# Designing a nanobody against a YcfA family protein

The surface this nanobody covers on its target, a YcfA family protein, runs from one side of a helix across neighboring strands and into nearby loops. It mixes hydrophobic side chains with polar and charged ones.

Here is the target: MSGLPVISGMQAIKAFSKAGWFPHRQVGSHVVLRKESSRVTLTVPKHKELKPGLLRKLIKASGLTVEEFEALLK

And here is our starting nanobody: EVQLVESGGGLVQPGRSLTLSCAASGFTDIIDYMGWYRQAPGKQRELVAAIGGRFTYYADSVKGRFTISRDNAKNSIYLQMNSLRPEDTALYYCAAISLSGGLTRYWGQGTQVTVSS

Numbering is sequential along each chain, with no antibody scheme. Every effect we discuss is judged from a predicted structure, so structures and outcomes alike are computed, not measured. Each trial mutates the best binder so far, which we call the reference.

1. We begin with Phe55Trp in CDR2. The starting design has no reliable pose, so we cannot say what Phe55 touches. The mutation is computed to be favorable, and we keep it. Trp55 hydrogen-bonds to the backbone of target Ser17 and rests on target Gly20 and Phe22. The indole probably helps by offering a broader surface and a donor that phenylalanine lacks.

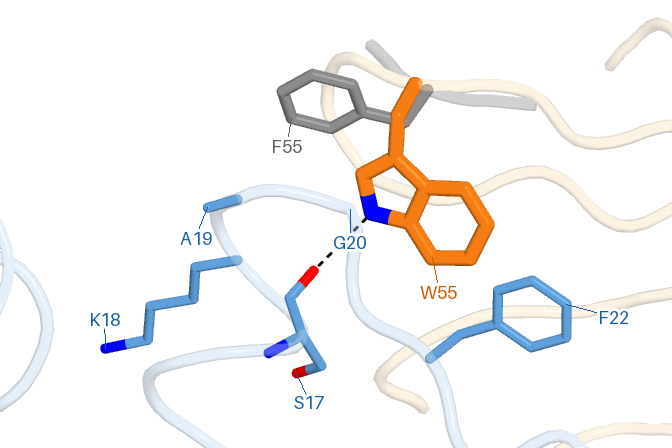
Phe55Trp, old side chain gray and new orange, with target residues including Ser17, Gly20 and Phe22 in blue. Each close-up shows one of several predicted models, with close polar atoms joined by dashes; the text follows the consensus of the predictions, so the two can differ.

2. Gly102Asp changes a CDR3 residue that only grazes target Met10. We expect a much stronger binder, and it becomes the reference. Asp102 forms a salt bridge with target Lys46, while binder Leu99 and Leu103 reach target Pro23 and Val31, respectively. The gain may reflect both the charge pair and a better-seated loop.

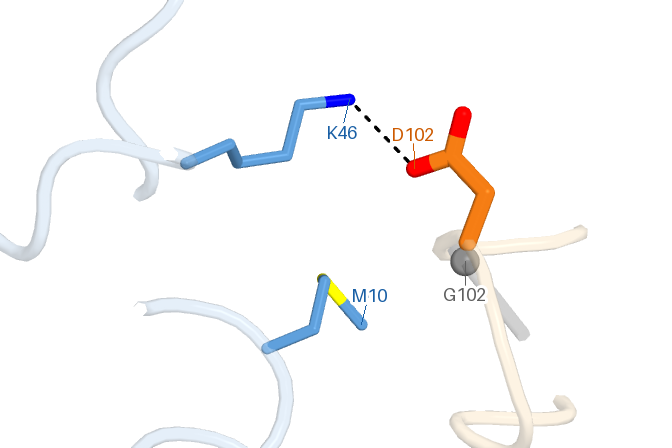
Gly102Asp beside target Met10 and Lys46.

3. Tyr57Leu replaces a CDR2 ring lying against target Phe22 and Glu36. This is computed to be unfavorable, so tyrosine stays. Leucine touches the same partners, but contacts elsewhere rearrange, and binder Asp32 loses its salt bridge to target Lys14. The ring may help orient the whole binder.

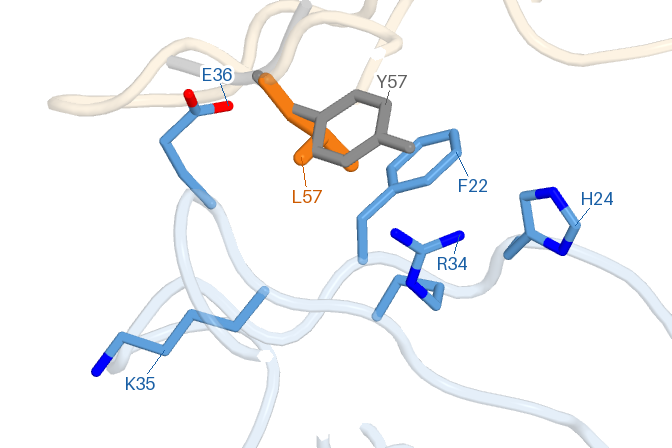
Tyr57Leu with target Phe22, Arg34, Lys35 and Glu36.

4. Now take Leu99Tyr, Ser100Pro and Gly101Asn together in CDR3. Leu99 contacts target Met10, Ile13, Lys14 and Pro23, Ser100 hydrogen-bonds to that lysine, and Gly101 brushes the methionine. The variant is expected to be a far weaker binder and is dropped. It cannot be placed reliably. Proline or added bulk might distort the loop, but we cannot separate their effects.

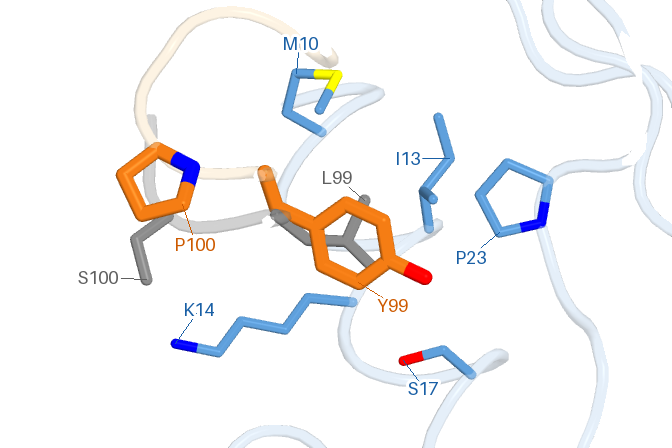
Leu99Tyr and Ser100Pro near target Met10, Ile13, Lys14 and Pro23.

5. Asp32Phe, in CDR1, replaces the salt-bridge partner of target Lys14. The exchange is computed to be favorable and carries forward. The pose shifts, and Phe32 settles on target Ile13, Ser17 and Pro23, while binder Lys63 reaches target Glu36 and Ser37. Covering that largely nonpolar patch apparently outweighs losing the charge pair and the hydrogen bonds from binder Trp55 and Ser100.

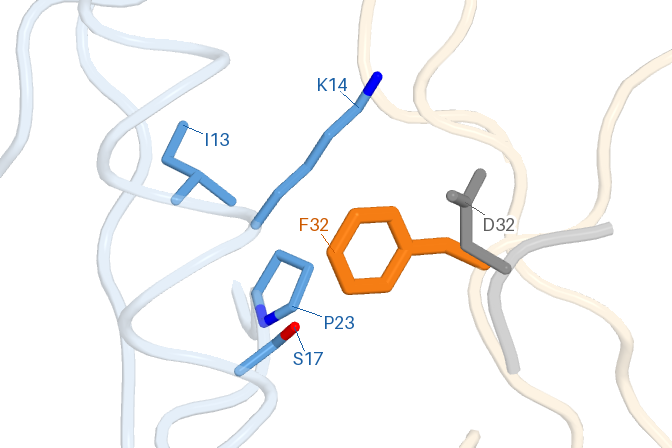
Asp32Phe with target Ile13, Lys14, Ser17 and Pro23, the old binder overlaid on the new pose.

6. Next comes Leu99Phe. The leucine now touches target Met10, Ile13 and Pro23, and its backbone hydrogen-bonds to target Lys46. A weaker binder is expected, so we retain leucine. Phenylalanine adds target Val31, but the backbone bond disappears and binder Phe32 leaves target Ile13. A rigid ring here may crowd its neighbors.

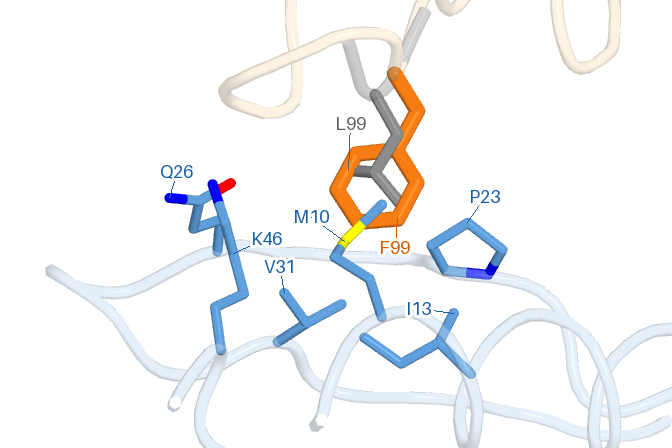
Leu99Phe among target Met10, Ile13, Pro23, Val31 and Lys46.

7. This trial combines Tyr33Trp, Trp55Ala and Arg105Lys, one in each CDR. Tyr33 lies on target Phe22 and Pro23, hydrogen-bonding to the proline's backbone. Trp55 covers target Gly20 and Phe22, and Arg105 hydrogen-bonds to the backbone of target His24. Together the mutations are computed to be favorable, and all enter the reference. Trp33 keeps the packing but bonds to target Ser17, Ala55 makes only glancing contact, and Lys105 preserves the His24 bond. Binder Tyr57 also gains target Arg34 and Lys35. Shrinking one side chain may make room for enlarging another, though this trial cannot assign credit.

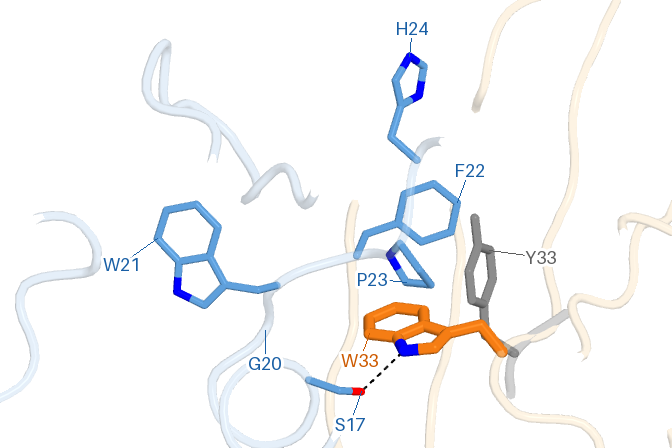
Tyr33Trp with target Ser17, Phe22 and Pro23.

8. What about Trp33Tyr alone, reverting the residue that meets target Ser17, Phe22 and Pro23? It is computed to be strongly unfavorable, and tryptophan stays. Tyrosine recovers its bond to the Pro23 backbone, but binder Leu47 leaves target Phe22 and binder Tyr58 loses its backbone bond to target Glu36. With Ala55 and Lys105 present, then, tryptophan matters, perhaps because its size and Ser17 bond seat the surrounding interface.

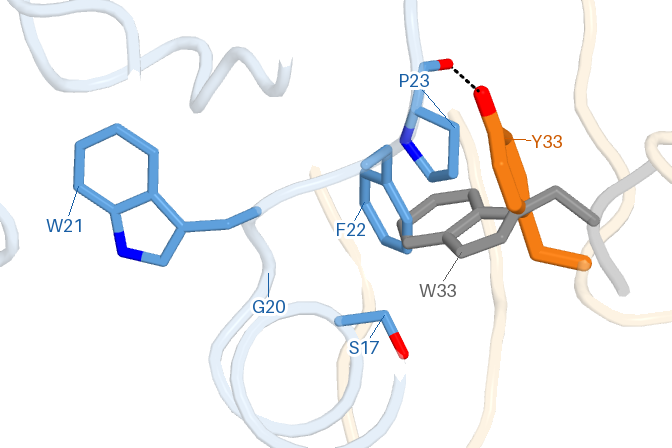
Trp33Tyr beside target Ser17, Phe22 and Pro23.

9. Phe32Gln puts an amide where the ring meets target Ile13, Lys14, Ser17 and Pro23. We expect a weaker binder and keep the reference. Glutamine finds no lasting contact, supporting the idea that this patch prefers a hydrophobic partner.

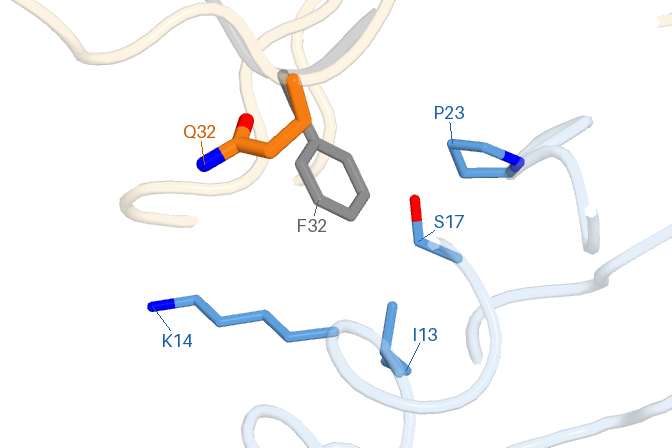
Phe32Gln facing target Ile13, Lys14, Ser17 and Pro23.

10. Leu103Pro alters a CDR3 residue that lies along target Pro23, Arg25 and Gln26, with a backbone hydrogen bond to the glutamine. The result is computed to be highly unfavorable and is set aside. No dependable pose emerges. Proline lacks an amide hydrogen and restricts the backbone, so it plausibly disrupts that pairing.

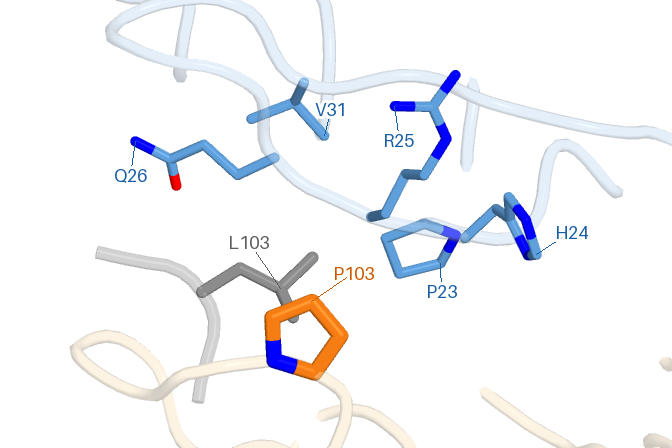
Leu103Pro overlaid on the earlier pose, with target Pro23, Arg25 and Gln26.

11. With Tyr57Arg we revisit a ring that now spans target Phe22, Arg34, Lys35 and Glu36. This variant is expected to be a much weaker binder, so tyrosine remains. Arginine retains only Glu36, and binder Phe32 loses much of its packing. Despite the nearby glutamate, a positive charge may sit poorly beside the target's arginine and lysine, and the ring is probably missed.

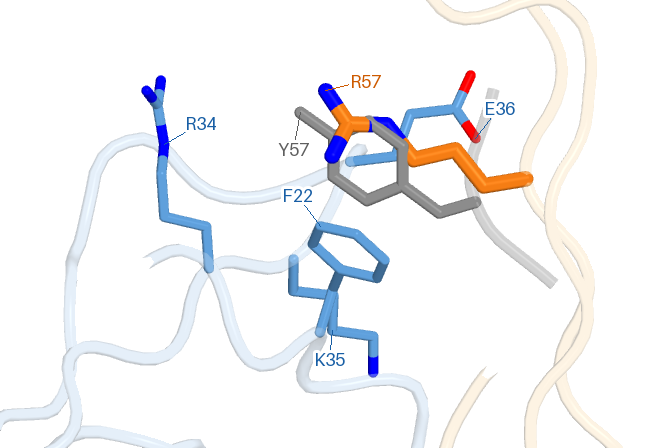
Tyr57Arg against target Phe22, Arg34, Lys35 and Glu36.

12. Next door, Tyr58Trp enlarges a residue that touches target Glu36 and hydrogen-bonds to it through the binder backbone. It is computed to be very unfavorable, and we discard it. Tryptophan still touches Glu36, but that bond goes, as does the one from binder Asp60 to target Ser37. The larger ring may push this target loop away.

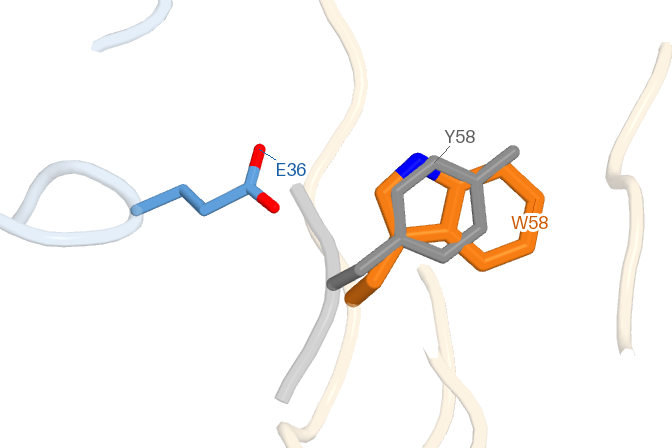
Tyr58Trp next to target Glu36.

13. Ala55Gly, Leu99Ile and Gly101Leu arrive together. Ala55 skims target Ser17, Lys18 and Gly20, Leu99 touches target Met10, and the Gly101 backbone bonds to target Lys46. A far weaker binder is expected, and none is kept. Ile99 meets target Lys14 instead, while the other two make no persistent contact. Binder Tyr58, Asp60 and Lys63 lose contacts at target Glu36 and Ser37, suggesting a broad disturbance that we cannot pin on one mutation.

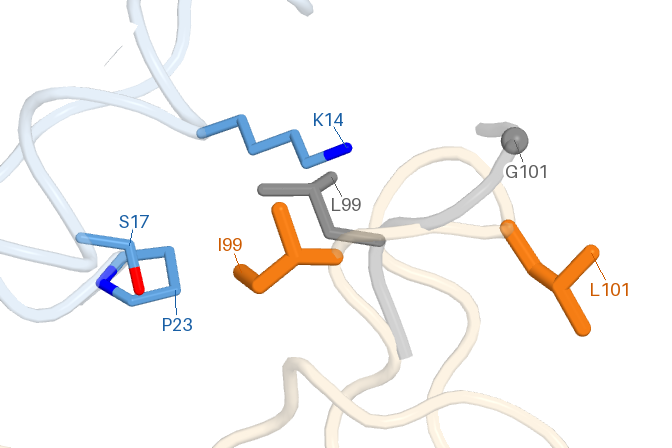
Leu99Ile and Gly101Leu with target Lys14, Ser17 and Pro23, the old binder overlaid on the new pose.

14. Leu99Asp puts a charge in place of the leucine touching target Met10. This is computed to be strongly unfavorable, so the reference stands. Aspartate forms a salt bridge with target Lys14, but Met10 is released and binder Trp33 loses its bond to target Ser17. The new pair seemingly cannot repay those losses.

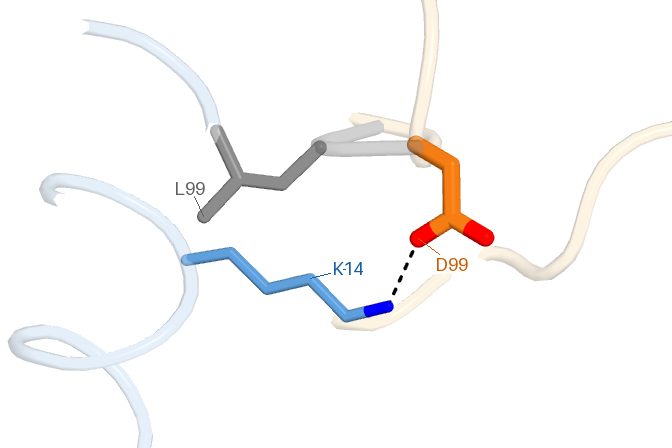
Leu99Asp with target Lys14, the old binder superimposed on the new pose.

15. Leu99Met offers a flexible, unbranched chain at that same contact with target Met10. The change is computed to be about neutral, and leucine stays. Methionine reaches target Met10, Ile13, Val31 and Lys46. Similar size and hydrophobicity probably explain the tolerance, and the extra contacts bring no evident benefit.

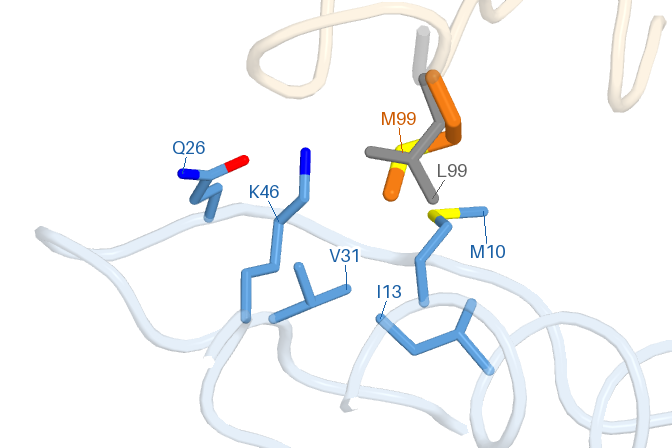
Leu99Met among target Met10, Ile13, Val31 and Lys46.

16. Leu103Ile moves the branch point of the side chain lying on target Pro23, Arg25 and Gln26. We expect a much weaker binder and retain leucine. Isoleucine keeps the backbone bond and packing with Gln26, but trades Pro23 and Arg25 for target Val31. Shape evidently matters, and branching beside the backbone may fit this strand poorly.

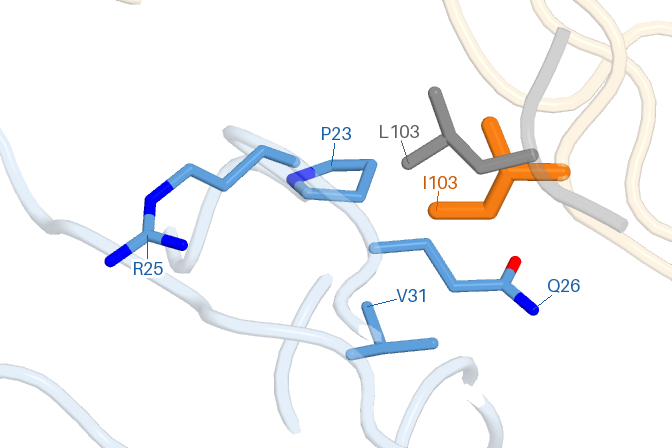
Leu103Ile alongside target Pro23, Arg25, Gln26 and Val31.

17. Leu99Thr replaces the partner of target Met10 with a shorter, polar residue. It is computed to be highly unfavorable and is not adopted. Threonine holds no stable contact, the pose moves, and binder Gly101 and Asp102 lose hydrogen bonds to target Lys46 and Gln26, respectively. A longer hydrophobic chain probably helps hold CDR3 in place.

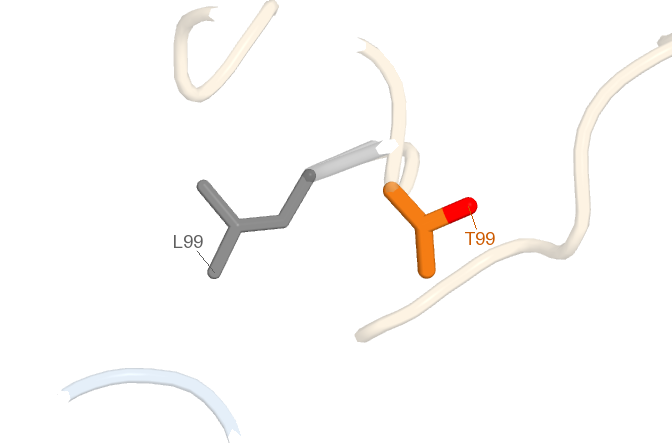
Leu99Thr, the old binder overlaid on the new pose, with no target residue near enough to draw.

The best design is therefore the one from trial 7, expected to be a much stronger binder than the start, with a confidently predicted interface. Its net mutations are Asp32Phe, Tyr33Trp, Phe55Ala, Gly102Asp and Arg105Lys.

Here is its sequence: EVQLVESGGGLVQPGRSLTLSCAASGFTDIIFWMGWYRQAPGKQRELVAAIGGRATYYADSVKGRFTISRDNAKNSIYLQMNSLRPEDTALYYCAAISLSGDLTKYWGQGTQVTVSS

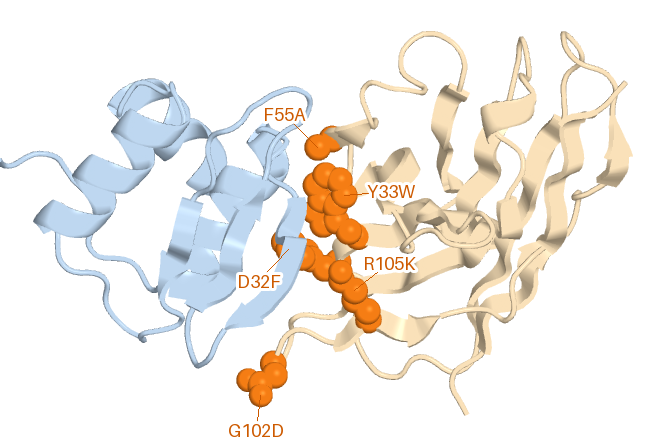
The final complex, target pale blue and binder pale orange, with side chains that differ from the start as orange spheres.

So what does this target want? The predictions favor aromatic cover around its Phe22, Pro23 and adjoining helix, supplied by binder Phe32, Trp33 and Tyr57, with Leu47, Ala50 and Ile97 alongside. In that setting binder position 55 can be small. At target Glu36 and Ser37, they favor preserving the polar contacts of binder Tyr58, Asp60 and Lys63.

In CDR3, they favor leucine or methionine at 99 against target Met10, leucine at 103 along target Pro23, Arg25 and Gln26, and aspartate at 102. That aspartate ends up hydrogen-bonded to target Gln26, while binder Gly101 bonds to target Lys46 and binder Lys105 to the backbone of target His24.

The predictions argue against polar residues at binder positions 32 and 99, a ring at 99, losing the ring at 57, shrinking it at 33 or enlarging it at 58, and proline or isoleucine at 103. On this surface, they favor keeping well-fitted hydrophobic packing over trading it for a salt bridge.